User: The target is protein FAM136A from Mesangiospermae.

Target sequence: MDHAGSMEERIVADRIRKKLEEVNVAAHKHLEGVQDHVNFTLQKEYFKCAHDCFDRRRTQEGITSCVENCGVPALSANNVVETEMAKFQERLNRSLMVCQDKFEAAKLQKMKTDATNELESCVNRSIDDSIRVLPHLVEQIKSTINMK

Starting nanobody, numbered sequentially: EVQLVESGGGLVQPGGSLRLSCAASGRIPVFFSMAWYRQAPGKGRELVAGITLSGRTAYADSVKGRFTISRDNAKNTLYLQMNSLRPEDTAVYYCAASVIFDSDPDSSSDSGYDYWGQGTLVTVSS

A model of the two together, with the target as the first chain:
């Protein structure tokens, strides 16, 4: 009995699981360019900048300070990415909390409505809406870190 | 692929404390339920505590008042603060997570969890 109802629920749960993975894949895909920029371009610029800090007209303390300043762009870019992706995660979690609350309410009412299918629809909308935001969020990140 | 990795286990005296952590890999992992399970030698795996995305918690009777489950949704990390540890708390502790909205964190059934960590050993010994 519970196995038969559980089978339909397992099928829907598997679709939801795959849908939730879509946002993770999309986030990696859209961030590839930013991650490459930080790991290669900004790192290369750091070493070039640090190389030029070694000038006989500077004291040792002056060289150290110069080199430390060269690292600011990469550090700042990493901070921007982590901050914006944390905000994205929180917005997505709040949207999915709504889906969870609706599902629990539907279960309490024991309506003829298929609570599991309504849950799937809610999750699909939340994930699709979040994925649509990703290109715009990434463009904002690129602008903030002066990537072009 | 999402992976769960536990840490924080170890050897502790009776009455001591440990804090377990479980980190989820991936950029945007989402779990509607997370839980700690434990398995003592020769015993079945049992629920210790569960927590939902919205923060509702449930605890096994044997740990109520001593253990606290929490999660940091922004970091995708699950925690278990274990206080007043007893020798009977000795077990391998597993982190589990589910994308299924079956919302009863009191359920002892482990069949509703999609992802499992490798476990971290906690030994409480005088």

Expert: All structures and binding effects discussed here are computed predictions rather than measurements.

User: What happens on changing the binder's threonine 52 to tyrosine and arginine 56 to phenylalanine?

Expert: The pair is predicted to weaken binding. In CDR2, Thr52 only grazes target Gln100, while Arg56 forms a salt bridge with target Glu104. Phenylalanine cannot keep that bridge, a plausible cost, though the mutant has no reliable pose to inspect.

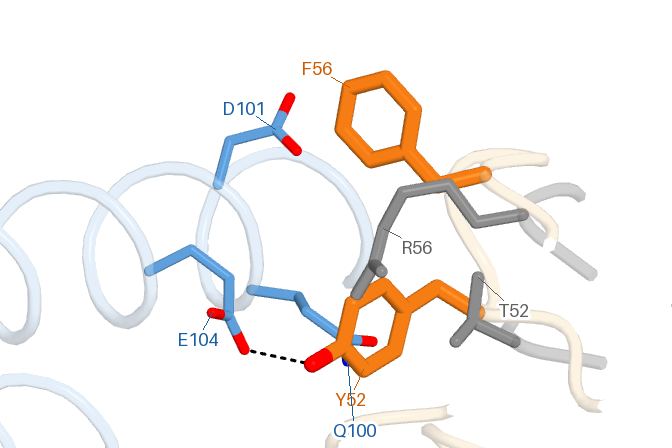
Threonine 52 to tyrosine and arginine 56 to phenylalanine, with old side chains gray, new ones orange, and target Gln100, Asp101 and Glu104 blue. Throughout, dashed lines are the polar contacts of just the one model drawn; only those that persist from model to model count as bonds in the text.

User: What about valine 30 to isoleucine?

Expert: Predicted binding is essentially unchanged. Val30 in CDR1 rests against target Leu20 and Leu96. The larger isoleucine also reaches target Leu92 without evident benefit, so the starting design remains the current lead.

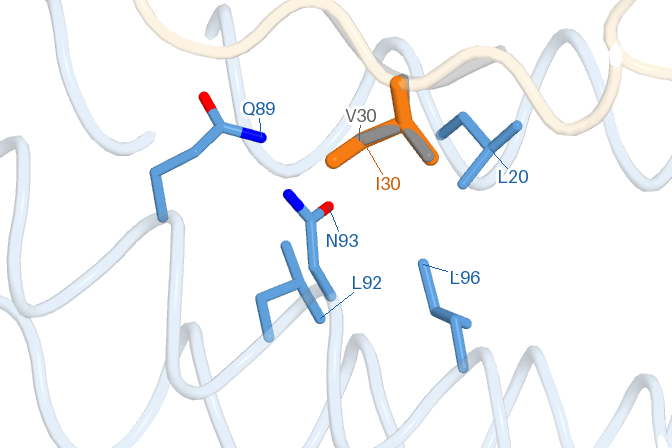
Valine 30 to isoleucine beside target Leu20, Leu92 and Leu96.

User: And phenylalanine 32 to serine with phenylalanine 101 to methionine?

Expert: This mutant is predicted to weaken binding. Phe32 in CDR1 covers target Leu20 and Leu96, and Phe101 in CDR3 meets target Cys99, Gln100, Phe103 and Leu119. Removing both rings may sacrifice hydrophobic packing, but the new contacts are uncertain.

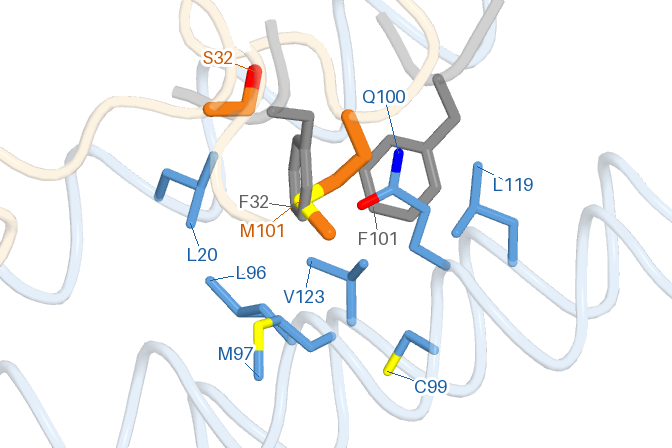
Phenylalanine 32 to serine and phenylalanine 101 to methionine near target Leu20, Leu96 and Leu119.

User: How do arginine 27 to tryptophan, arginine 56 to lysine and valine 99 to tryptophan fare?

Expert: Together they are predicted to weaken binding. In the current lead, Arg27 touches target Leu31, Arg56 pairs with target Glu104, and Val99 sits against target Arg17 and Leu20. Lysine keeps the charge, while the tryptophans add considerable bulk. With no dependable pose, the cause stays unresolved.

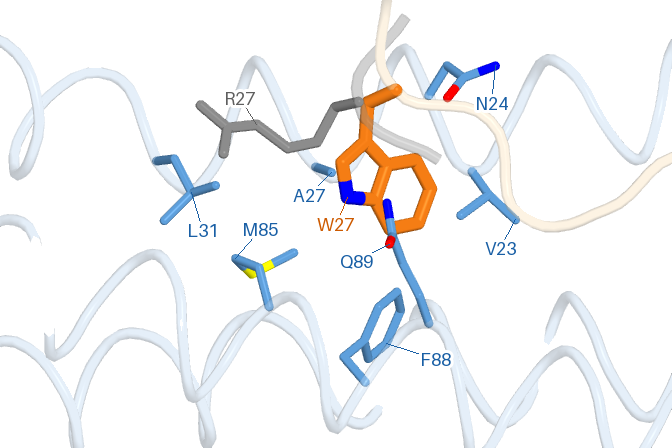
Arginine 27 to tryptophan near target Asn24, Leu31 and Met85.

User: What does glycine 26 to serine do alongside leucine 53 to tryptophan?

Expert: The combination is predicted to weaken binding. Gly26 has no stable target contact, whereas Leu53 in CDR2 fits against target Asn93, Leu96 and Met97. Tryptophan might crowd that helix, or losing glycine might strain CDR1. The mutant cannot be placed well enough to tell.

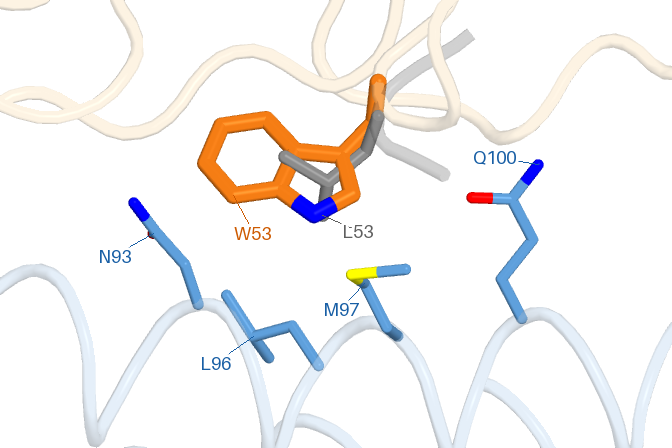
Leucine 53 to tryptophan beside target Asn93, Leu96 and Met97.

User: Suppose leucine 53 to tryptophan comes with isoleucine 28 to glutamine instead?

Expert: That is also predicted to weaken binding, again without a trustworthy pose. Ile28 in CDR1 nestles against target Val23, Met85 and Phe88, a greasy patch that probably suits polar glutamine poorly. Trp53 is also suspect, although neither mutation is tested alone.

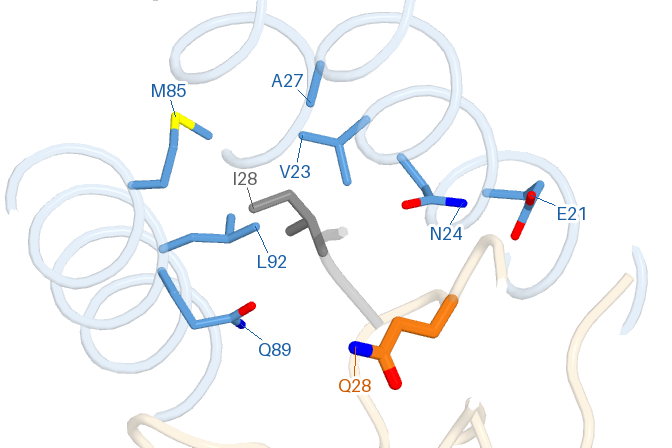
Isoleucine 28 to glutamine, overlaid on the earlier pose, near target Val23, Asn24 and Met85.

User: What about proline 29 to serine?

Expert: This mutation is predicted to strengthen binding, and the mutant becomes the current lead. Pro29 only brushes target Gln89, while Ser29 makes a backbone hydrogen bond to it. Nearby, binder Arg27 gains a salt bridge with target Glu21 and contact with Asn24, and binder Val30 reaches target Leu92. Removing the rigid proline may let CDR1 settle more favorably.

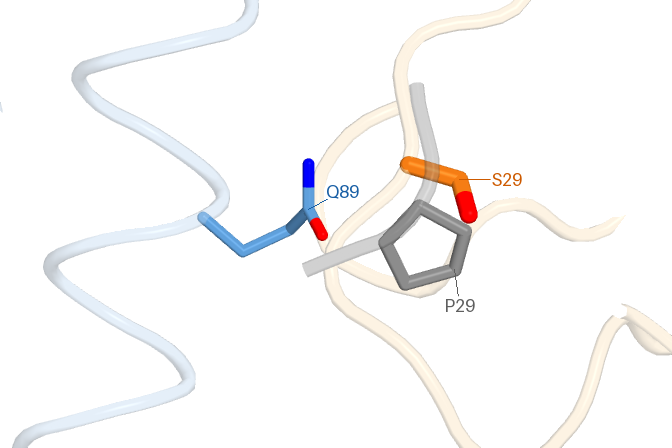
Proline 29 to serine beside target Gln89.

User: What follows from isoleucine 100 to aspartate, aspartate 102 to phenylalanine and proline 105 to leucine?

Expert: These CDR3 mutations are predicted to strengthen binding greatly, and all three enter the current lead. Asp102 pairs with target Lys107 but lies near the like charge of target Glu9. Phe102 instead lies against target Glu9, Val12, Ala13, Phe103 and Leu119, plausibly replacing repulsion with nonpolar burial. Ile100 rests on target Ala13, whereas Asp100 just skims Ala13 and Arg17. Position 105 makes no steady contact either way. Elsewhere, binder Phe32 gains contact with target Ile16 and Leu20, and framework Asn76 hydrogen-bonds to target Asn93. No single mutation can be given the credit.

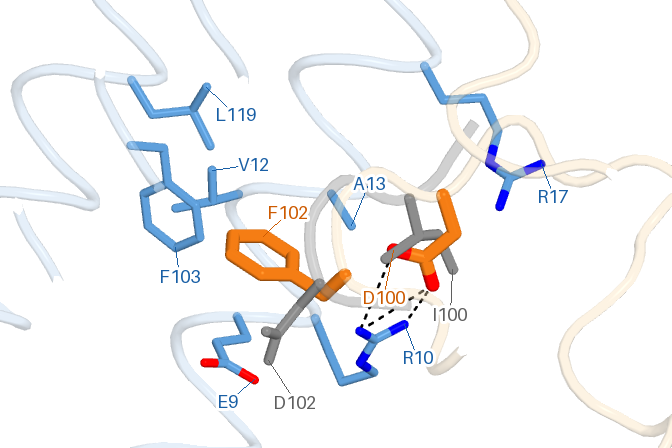
Aspartate 102 to phenylalanine and isoleucine 100 to aspartate near target Glu9, Ala13, Arg17 and Phe103.

User: How about arginine 27 to tyrosine, valine 30 to threonine and valine 99 to tyrosine?

Expert: They are predicted to weaken binding sharply. Tyr27 gains contacts with target residues including His28, Leu31 and Gln35, but forfeits the Glu21 salt bridge. Thr30 trades packing against target Leu20 and Leu92 for a hydrogen bond to Asn93, and Tyr99 touches target Leu20 as well as Arg17. Binder Leu53 and Ser54 lose hydrogen bonds to target Gln100. The new contacts apparently do not repay the losses.

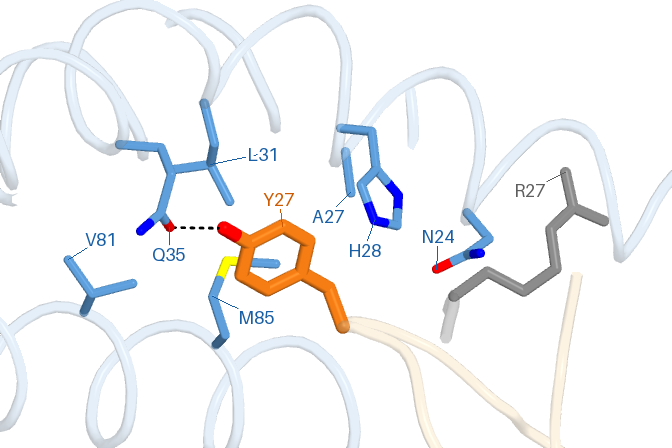
Arginine 27 to tyrosine, with the old binder overlaid on the new pose, near target His28, Leu31 and Gln35.

User: And aspartate 100 to valine alone?

Expert: It is predicted to weaken binding severely. Unlike the lightly touching aspartate, Val100 sits firmly against target Ala13 and Ile16. However, binder Phe32 loses target Ile16 and Leu20, and binder Ser54 loses a hydrogen bond to target Gln100. Aspartate may matter through its charge near target Arg17 or its influence on loop shape.

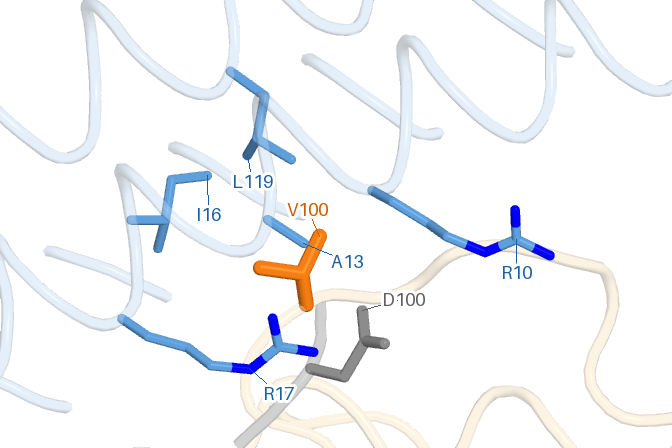
Aspartate 100 to valine beside target Ala13, Ile16 and Arg17.

User: What about serine 29 to proline with aspartate 100 to asparagine?

Expert: This pair is predicted to weaken binding greatly. Pro29 keeps the backbone hydrogen bond to target Gln89, so that bond alone is unlikely to explain serine's advantage. Neutral Asn100 loses the light contact with target Arg17, consistent with a role for charge, though the two effects cannot be separated. CDR2 also loses backbone hydrogen bonds to target Gln100.

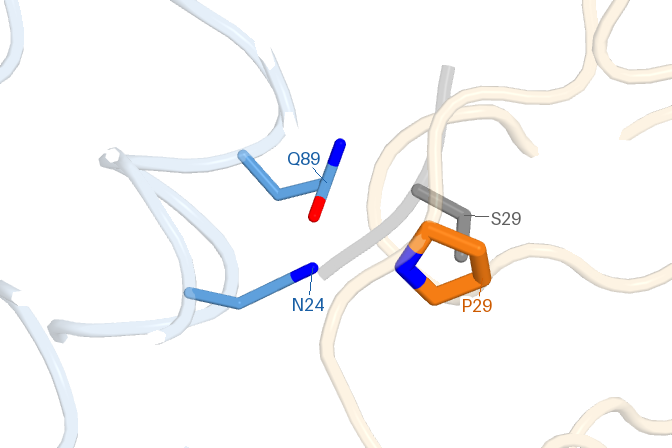
Serine 29 to proline near target Asn24 and Gln89.

User: How does serine 54 to alanine fare?

Expert: Binding is predicted to stay about level, so the current lead keeps serine. Ala54 retains the backbone hydrogen bond to target Gln100 and replaces the side-chain bond with packing, suggesting the hydroxyl is dispensable.

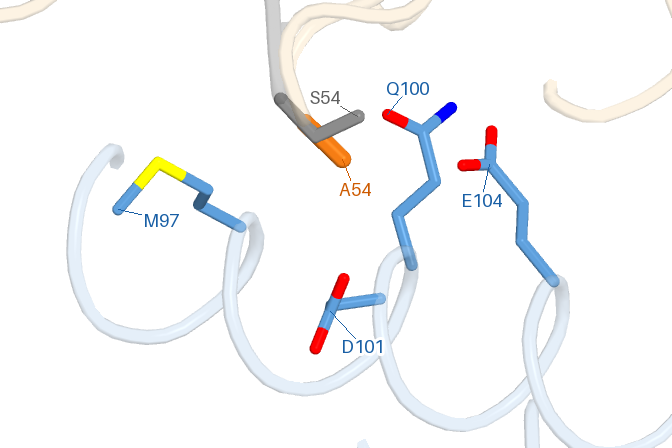
Serine 54 to alanine near target Gln100 and Glu104.

User: And serine 103 to leucine?

Expert: No appreciable change in binding is predicted, and the mutation is not kept. Neither side chain at this CDR3 position steadily engages the target.

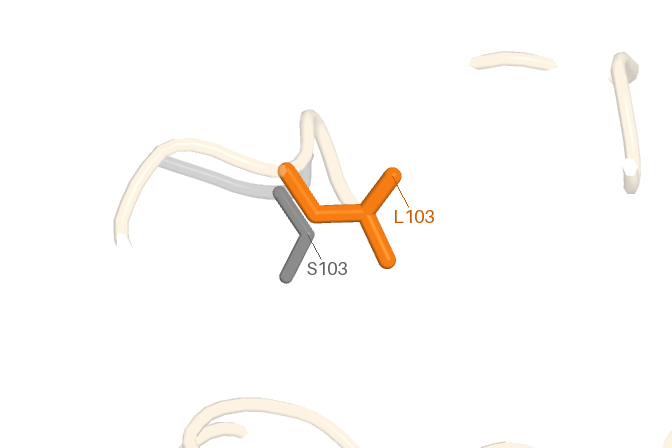
Serine 103 to leucine, with no target residue close enough to draw.

User: What happens with valine 30 to lysine and serine 54 to methionine?

Expert: The mutant is predicted to weaken binding substantially, and its pose is uncertain. Lysine would bring a charge among target Leu20, Leu92 and Leu96, where valine fits. Methionine might also crowd target Gln100, where small serine and alanine both serve.

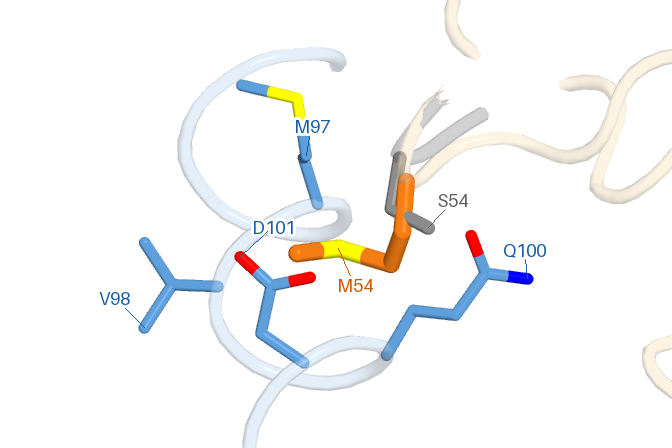
Serine 54 to methionine, overlaid on the earlier pose, near target Met97 and Gln100.

User: What of leucine 53 to glutamate, valine 99 to leucine and aspartate 114 to glycine?

Expert: These are predicted to weaken binding heavily. Glutamate puts a charge where Leu53 meets target Leu96 and Met97. In CDR3, glycine removes Asp114's salt bridge with target Arg17, which binder Val99 also touches. Both charge changes look costly, but no reliable pose supports that inference.

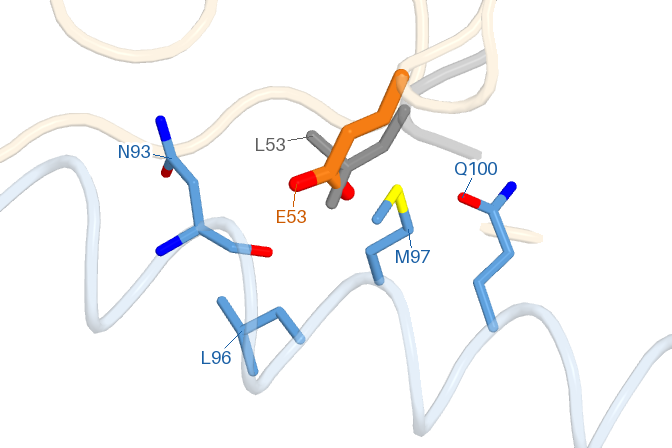
Leucine 53 to glutamate beside target Asn93, Leu96 and Met97.

User: How about aspartate 100 to serine with phenylalanine 102 to tyrosine?

Expert: Together they are predicted to weaken binding. Ser100 no longer reaches target Arg17, while Tyr102 keeps target Glu9, Ala13 and Phe103 but loses Val12 and Leu119. Either the missing charge or the ring's added hydroxyl could be responsible.

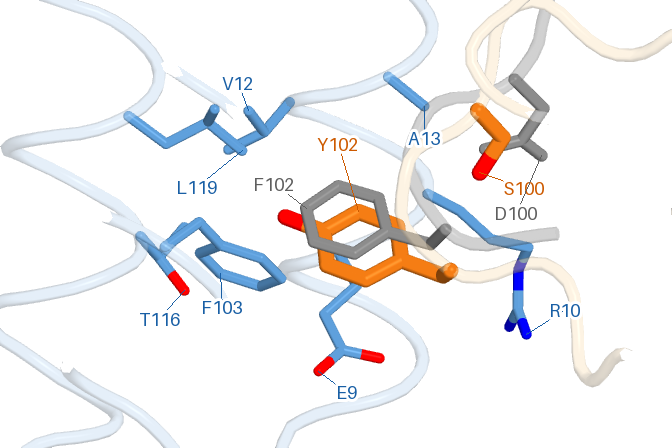
Phenylalanine 102 to tyrosine and aspartate 100 to serine near target Glu9, Val12, Ala13 and Leu119.

User: And arginine 27 to leucine with phenylalanine 101 to threonine?

Expert: This combination is predicted to weaken binding. Leu27 exchanges the salt bridge with target Glu21 for packing against target Ala27, His28, Leu31 and Met85. Thr101 only grazes target Gln100, Phe103 and Leu119, which the phenylalanine contacts well. Both losses may contribute.

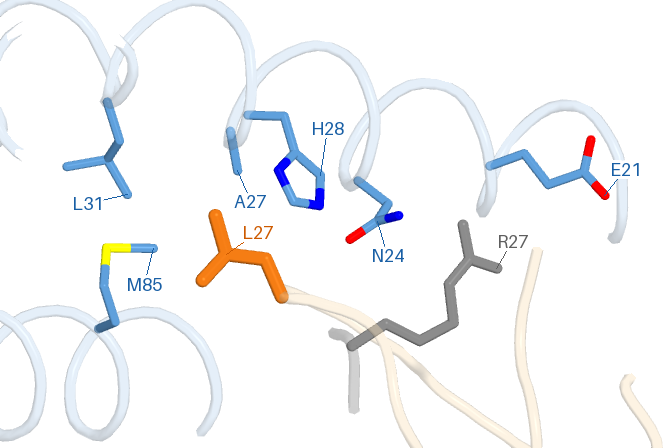
Arginine 27 to leucine near target Glu21, His28 and Leu31.

User: What do valine 99 to glutamine and phenylalanine 101 to proline do?

Expert: They are predicted to strengthen binding, and both join the current lead. Position 99 shifts from target Arg17 to Leu20. Pro101 gives up target Gln100 and Phe103, keeps Leu119, and adds Ala13 and Ile16. Binder Asp100 settles against target Ala13 and binder Ile28 against target Met85 and Gln89, although binder Phe32 loses target Ile16 and Leu20. Proline may hold CDR3 in a favorable shape, but its effect cannot be separated from glutamine's.

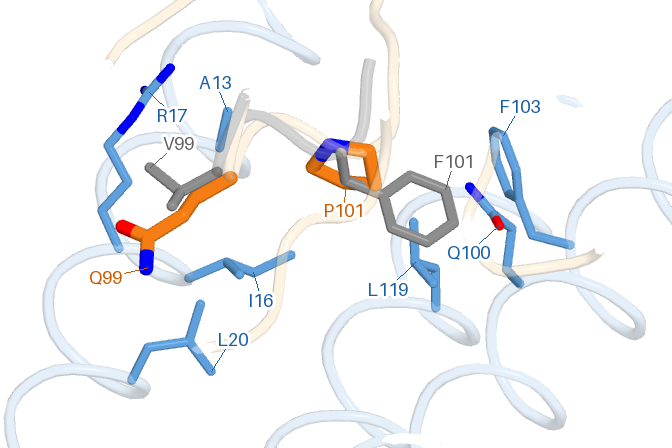
Phenylalanine 101 to proline and valine 99 to glutamine near target Ala13, Ile16, Leu20 and Leu119.

User: Which design is best overall, and what does this target want?

Expert: The current lead is best, with far stronger predicted binding than the start. It carries Ser29, Gln99, Asp100, Pro101, Phe102 and Leu105.

Final sequence: EVQLVESGGGLVQPGGSLRLSCAASGRISVFFSMAWYRQAPGKGRELVAGITLSGRTAYADSVKGRFTISRDNAKNTLYLQMNSLRPEDTAVYYCAASQDPFSDLDSSSDSGYDYWGQGTLVTVSS

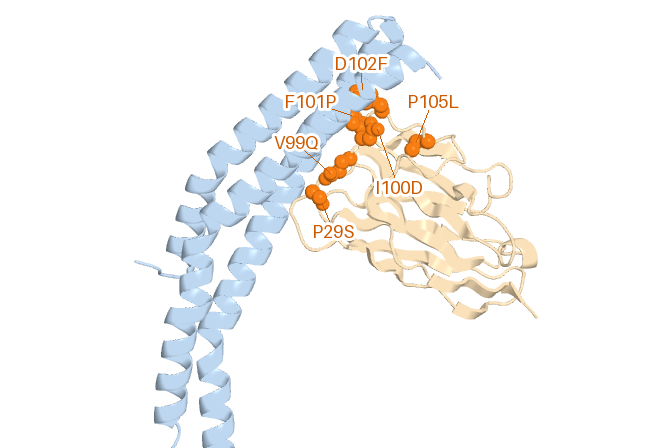
The whole final complex, with the target pale blue, the binder pale orange, and side chains that differ from the start as orange spheres.

The predictions favor hydrophobic side chains fitted to the target's helices: binder Ile28 against Val23, Met85 and Phe88; valine or isoleucine at binder position 30 against Leu20, Leu92 and Leu96; binder Phe32 and Leu53 around Leu96; and binder Phe102 against Val12, Phe103 and Leu119.

Around that core, they favor complementary charges, with binder Arg27, Arg56 and Asp114 pairing with target Glu21, Glu104 and Arg17, respectively. Within the binder's loops, they prefer serine at 29, a small residue at 54, aspartate at 100, and Gln99 together with Pro101.

The clearest thing to avoid is replacing binder Asp100 with valine. Combined mutants also argue, less directly, against breaking those salt bridges, placing tryptophan at 53, or putting polar or charged groups into the hydrophobic patches. Extra contacts alone do not ensure stronger predicted binding, especially when other loops lose theirs.